# Mutating a minibinder against ribosome-binding factor A

The target was ribosome-binding factor A from Candidatus Limadaptatus, possibly a single domain of it: MKIKFERINSELRKQISLVIGSEMKDPRVSERIVGVTKVSVTPDLRFAKVYLSVFGEDREEIFSVIKSSAGFIRARLRERVDMRLVPELHFVLDNTEQRAAGIEKILAGLDIPKEDDGSDDGE

The starting design was a 66-residue, three-helix minibinder: SLYGPYEVLRLTLIHISIFEGLDFVKRNLPRILREYQEVRRRYGGPMSIREIKRESQRIIRKIEAQ

Modelled complex:
């Protein structure tokens, strides 16, 4: 694997994640935790496979919204990256349960006391 | 919805894990916890998901700027 493609994939992952997380206004997206875990660009730089991670319920619906917005995301990406041609984005839904489970394990290991009152859910 | 302190921490860690990976969270956990406490201090109350996402990204940027 060439360093050039690894750097392109890494930069695309970061910038696409920021576009989805910060620039999409649809509440179905903006009110969810969504990120890009991996990008795999083709050698000719024409296409990029984008692995989405969506936390919570209704992942299929949120994925569909993001997928239908690929043109918007690509247009915003064009303004963020220094590429002559920005690849066409093809989204796939990644498995997020491993990351959530890992975080629950970390939280359990922290033994966080309730003196900040985690029950301050009372709004 | 609005989230209390424990859920804010939980969602912050989940967000950072999704954006940077679980190893990033493990490596930076003491710093993330300190930044979370500062966020808690600034807000002084429950936070929305949009606020949690914004502050989680600020934590990432602070850690990466070191």
């Amino acid at each position: 694997m060439k360093i050039k493609f690894e750097r392109i994939n890494s930069e695309l992952r970061k910038q696409i994640s920021l576009v989805i997380g910060s620039e999409m206004k649809d509440p179905r997206v903006s009110e969810r935790i969504v990120g890009v875990t991996k990008v795999s660009v083709t050698p000719d730089l024409r296409f990029a496979k984008v692995y989405l991670s969506v936390f919570g319920e209704d992942r299929e619906e949120i994925f569909s919204v993001i997928k239908s917005s690929a043109g918007f995301i690509r247009a915003r990406l064009r303004e963020r990256v220094d590429m002559r041609l920005v690849p066409e984005l093809h989204f796939v839904l990644d498995n997020t349960e491993q990351r959530a489970a890992g975080i629950e394990k970390i939280l359990a290991g922290l033994d966080i006391p309730k003196e900040d009152d985690g029950s301050d859910d009372g709004e | 919805s609005l989230y209390g302190p424990y859920e804010v921490l939980r969602l912050t860690l989940i967000h950072i894990s999704i954006f940077e990976g679980l190893d990033f969270v493990k490596r930076n956990l003491p710093r993330i916890l300190r930044e979370y406490q500062e966020v808690r201090r600034r807000y002084g109350g429950p936070m929305s998901i949009r606020e949690i996402k914004r502050e989680s990204q600020r934590i990432i940027r602070k850690i990466e700027a070191q």

The binder's first helix lay across target Ile33 and Phe55 and, with the second, met a target helix bearing Ile103, Ile106, Leu107 and Leu110. The third reached target Ser30, Glu31 and Arg32. All structures and binding outcomes here are predictions, with no experiment behind them. Residues belong to the binder unless marked as the target's.

## Around target Ser30 and Ile33

The first round examined Lys26Arg/Arg50Asn/Lys53Arg. Lys26 grazed target Ile106, Arg50 bonded to target Ser30 and Glu31, and Lys53 hydrogen-bonded to the backbone of target Ser30 and Arg32. Predicted binding was greatly diminished. Asn50 and Arg53 made only glancing contacts, so the lost polar bonds probably mattered, though no single mutation could be blamed.

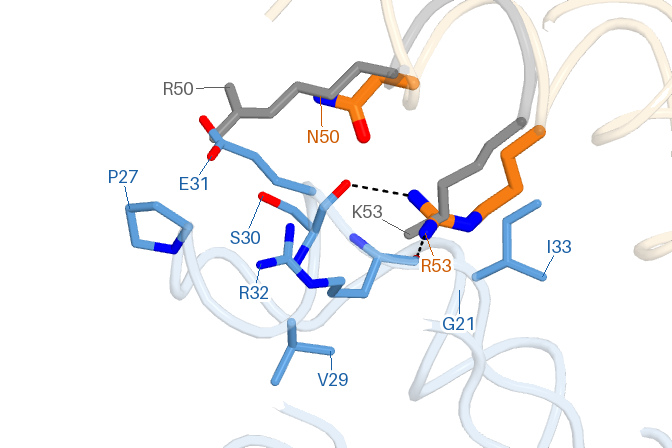
Lys53Arg and Arg50Asn near target Ser30, Glu31 and Arg32, with old side chains gray, new ones orange and target residues blue. Each close-up shows one of several predicted models, with close polar atoms joined by dashes; the discussion ignores those that don't recur across predictions.

Leu11Tyr changed a leucine resting on target Ile33 and Phe55. Predicted affinity stayed near that of the running best, and the mutation was not kept. Tyrosine met both partners, suggesting room for a ring but little reward.

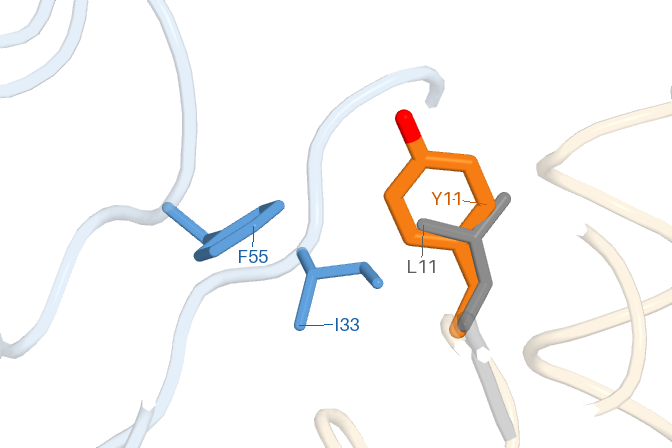
Leu11Tyr beside target Ile33 and Phe55.

## The ends of the first helix and its neighbours

Next came Gly4Arg/Phe19Gln/Leu22Glu. Gly4 had no stable partner, Phe19 lay against target Ser17 with a backbone hydrogen bond to target Arg13, and Leu22 touched target Gly102 and Ile103. This form was predicted to grip more tightly and became the running best. Gln19 added a hydrogen bond to target Ser17, Arg4 brushed target Asp116, and Glu22 stayed on target Gly102. The new bond plausibly helped, but this round did not isolate it.

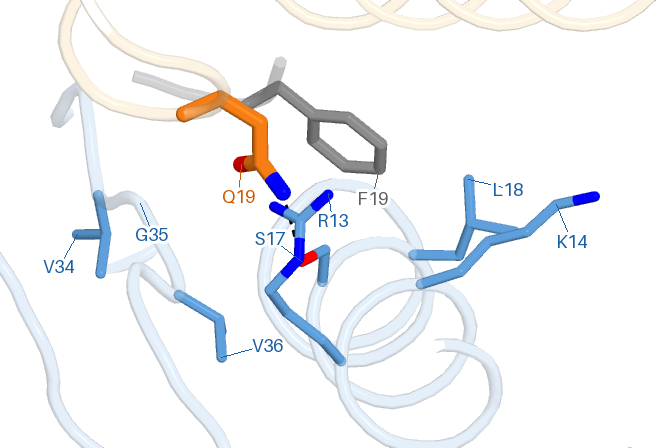
Phe19Gln among target Arg13, Ser17 and Val34.

Arg50Leu removed a side chain that hydrogen-bonded to target Ser30. It amounted to a roughly neutral mutation for computed binding and was set aside. Leucine settled against the same serine, so that bond appeared dispensable.

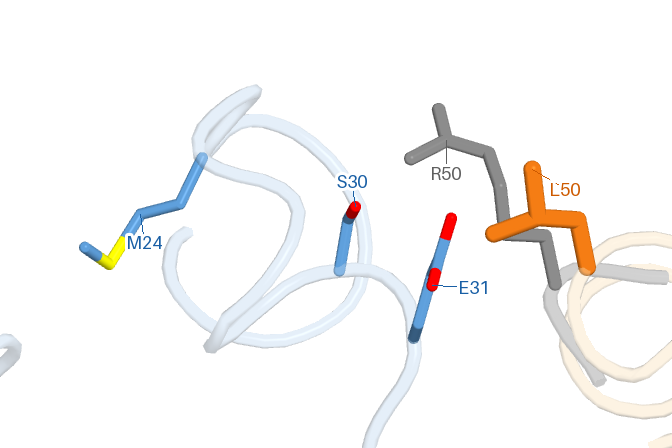
Arg50Leu near target Ser30 and Glu31.

Leu33Val shortened a second-helix residue touching target Leu110. Per the model, it probably lowered affinity sharply. Valine still reached that leucine, so the local contacts did not explain the loss. Its branching near the backbone, which suits helices poorly, may have contributed.

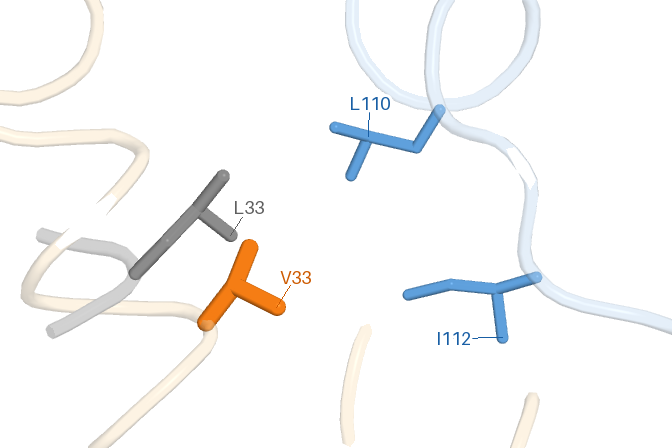
Leu33Val beside target Leu110 and Ile112.

## Along the first two helices

Ile14Arg replaced an isoleucine nestled among target Phe55, Ala100 and Ile103. Its predicted affinity trailed far behind that of the running best. Arginine lost target Ile103, and Glu20 lost its salt bridge to target Arg13. A long, charged side chain probably fitted badly in this nonpolar patch.

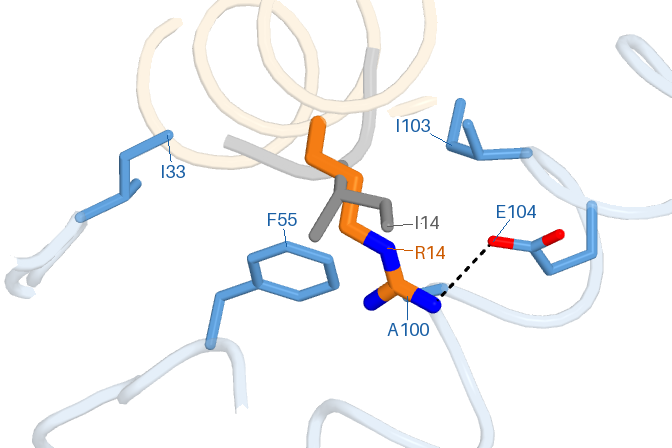
Ile14Arg among target Phe55, Ala100 and Ile103.

The next round examined Gln19Leu, at the glutamine bonded to target Arg13 and Ser17. Modelled binding was diminished. The backbone bond to target Arg13 survived, but leucine's side chain could not hydrogen-bond to target Ser17, a likely cause of the decline.

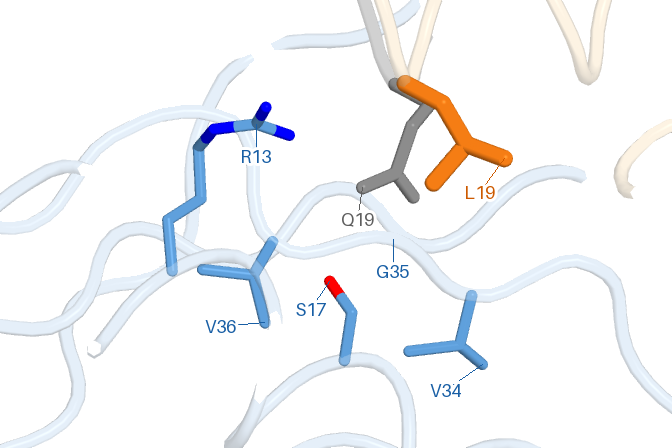
Gln19Leu near target Arg13, Ser17 and Val34.

Leu11Asp altered a leucine that by now only skimmed target Ile33. Predicted affinity fell steeply versus the running best. Aspartate pressed against that isoleucine, while His15 lost contact with it. Since tyrosine had been tolerated, the likely problem was a charge beside a hydrophobic surface.

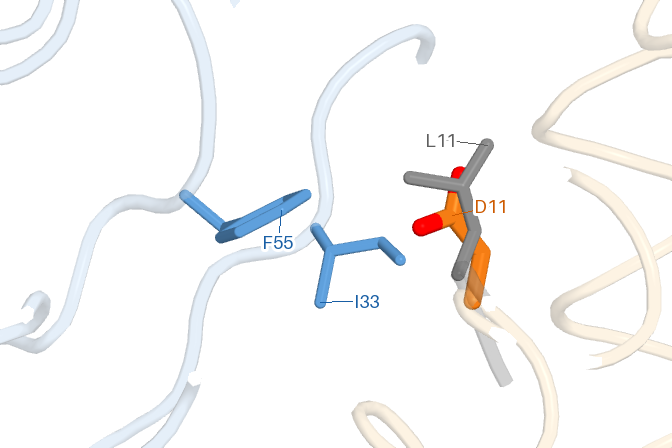
Leu11Asp beside target Ile33 and Phe55.

Lys26Val exchanged a lysine lying against target Ile106. This form was expected to grip about as tightly and was not adopted. Valine scarcely reached the isoleucine, suggesting that this contact contributed little.

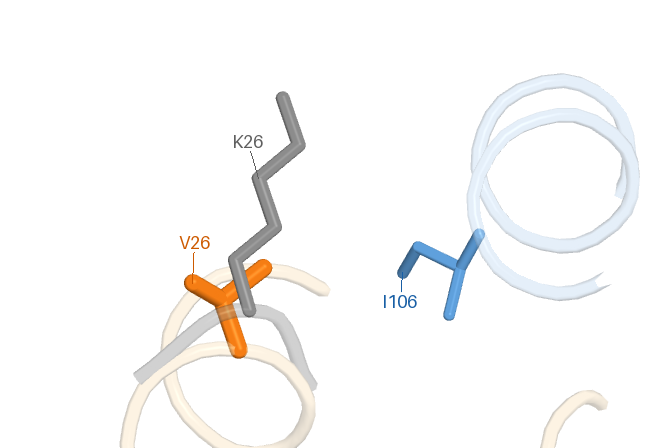
Lys26Val beside target Ile106.

His15Tyr changed the ring resting on target Ile33. It was an upgrade to predicted binding and was carried forward. Tyrosine kept that contact, Ile18 joined it there, and Gln19 gained a hydrogen bond to the backbone of target Val34. The larger ring may have seated this end of the helix more snugly.

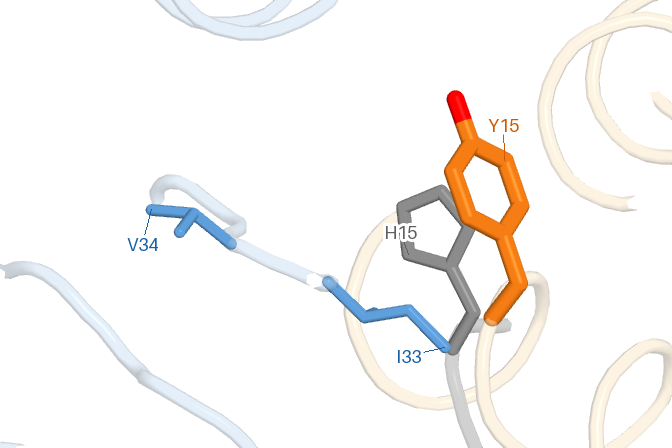
His15Tyr beside target Ile33 and Val34.

## Near target Arg99 and Ala100

Glu22Asp shortened an acidic side chain touching target Gly102. Per the model, it probably boosted affinity, giving a new running best. Aspartate hydrogen-bonded to the backbone of target Ala100 and Gly102, and binder Ser17 shifted its bond from target Arg99 to target Ala100. The shorter side chain may have capped the start of the target helix, where exposed backbone amides favor a negative charge.

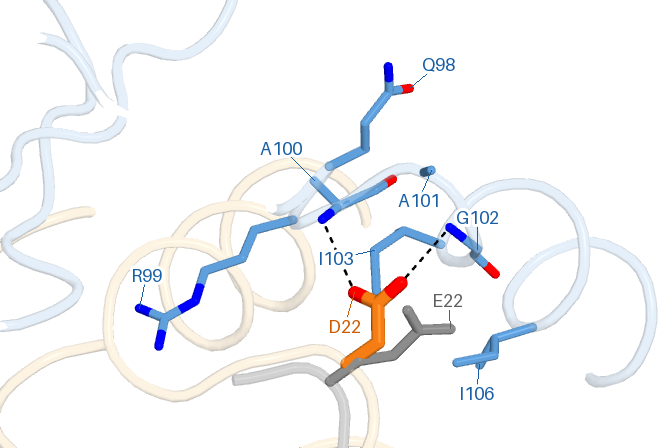
Glu22Asp near target Ala100, Ala101 and Gly102.

Gln19Trp/Lys53Tyr/Glu64Val changed three polar residues. Gln19 bonded to target Arg13, Ser17, Val34 and Arg99, Lys53 to the backbone of target Gly21, Ser30 and Arg32, and Glu64 to target Lys14. Computed affinity fell far short of the running best. The binder could not be placed reliably, leaving the new contacts and each mutation's share unknown.

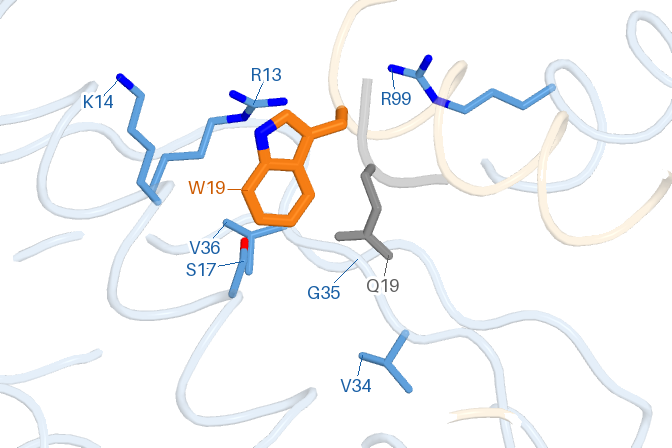
Gln19Trp with target Arg13, Ser17, Val34 and Arg99.

Gln19Phe was then examined alone, returning the starting residue to that hydrogen-bonded position. Predicted binding was greatly diminished. Phenylalanine lay against target Ser17 and Gly35 but kept only the backbone bond to target Arg13. As with leucine, nonpolar contact apparently could not replace the bonds of glutamine's amide.

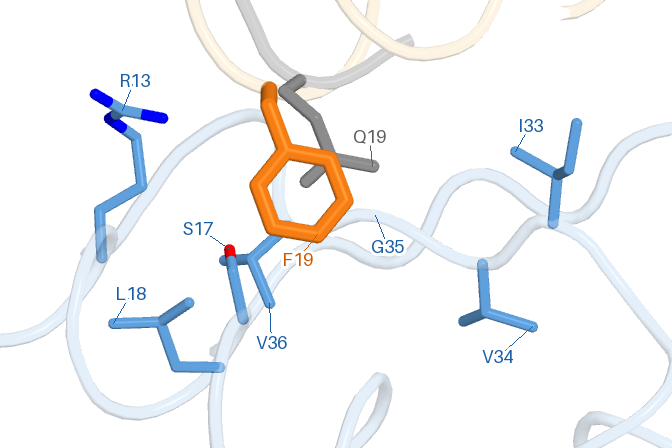
Gln19Phe among target Arg13, Ser17 and Gly35.

In Arg10His/Ser17Tyr/Gln57Asn, the original arginine formed a salt bridge with target Glu104, the serine bonded to the backbone of target Ala100, and the glutamine touched target Leu18. Modelled affinity dropped far below the running best. His10 made a hydrogen bond in place of the bridge, Tyr17 lay on target Arg99 and Ile103 without the serine's bond, and Asn57 made only faint contact. Any of these could have hurt.

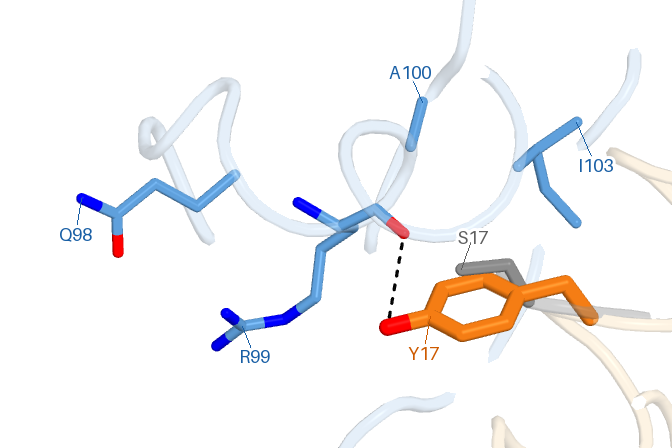
Ser17Tyr near target Arg99, Ala100 and Ile103.

## The target helix and the binder's turn

Arg4Leu/Ile14Val/Leu29Trp altered Arg4 on target Glu115, Ile14 among target Phe55, Ala100 and Ile103, and Leu29 on target Ile106. This form was predicted to grip far less tightly. Leu4 found no lasting partner, Val14 lost target Ala100, and Trp29 moved to target Leu110 and Ile112. The combined size changes may have shifted the binder's seating.

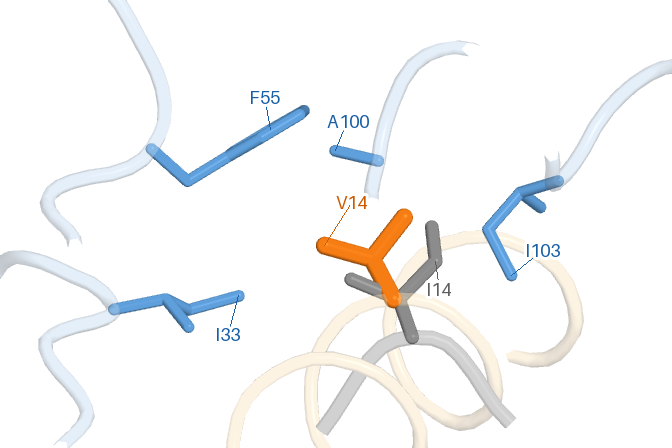
Ile14Val among target Phe55, Ala100 and Ile103.

Gly21Ala added a methyl group in the turn after the first helix, where glycine grazed target Arg99. It was a large downgrade to predicted binding. Alanine brushed target Arg13, while Ile14 and binder Ser17 both lost target Ala100. The turn may have needed a backbone shape that only glycine adopts easily.

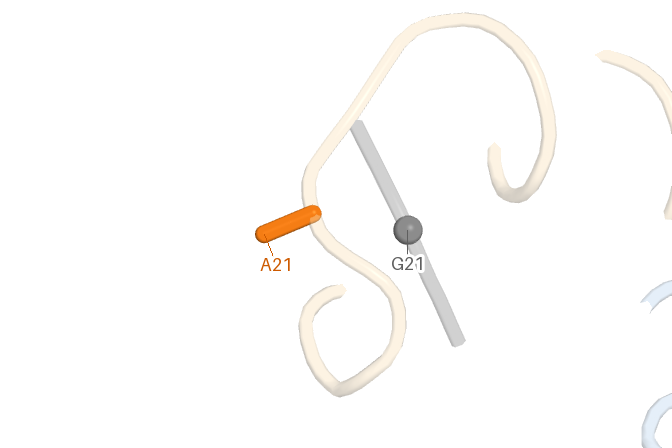
Gly21Ala, with the old binder laid onto the new pose and no target residue close enough to draw.

## What the target wants from a binder

The overall best carried Gly4Arg/His15Tyr/Phe19Gln/Leu22Asp and was predicted to bind far better than the start, with a confidently modelled interface: SLYRPYEVLRLTLIYISIQEGDDFVKRNLPRILREYQEVRRRYGGPMSIREIKRESQRIIRKIEAQ

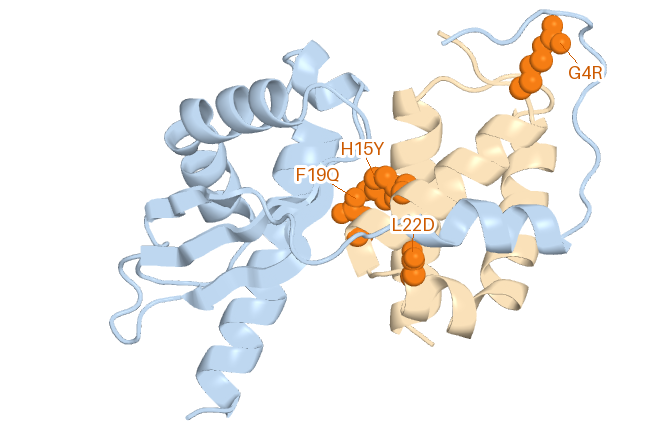
The final complex, with the target pale blue, the binder pale orange and side chains differing from the start as orange spheres.

The predictions favored a nonpolar core edged by well-placed hydrogen bonds. In the core, they favored isoleucine at position 14 against target Phe55, Ala100 and Ile103, tyrosine at 15 on target Ile33, and leucine at 33 on target Leu110. Tyr6, Leu9, Leu13 and Ile18 also lined the interface but were never varied.

At the edge, they favored glutamine at 19, bonding to target Ser17 and Val34, and aspartate at 22, bonding to the start of the target helix. Arg10, Ser17 and Lys53 of the binder made polar bonds probably worth preserving, although they, like Arg4, were changed only alongside other residues.

The predictions disfavored arginine at 14, aspartate at 11, hydrophobic side chains at 19, valine at 33 and even alanine in place of Gly21. Tyrosine at 11, valine at 26 and leucine at 50 were tolerated without a clear predicted gain.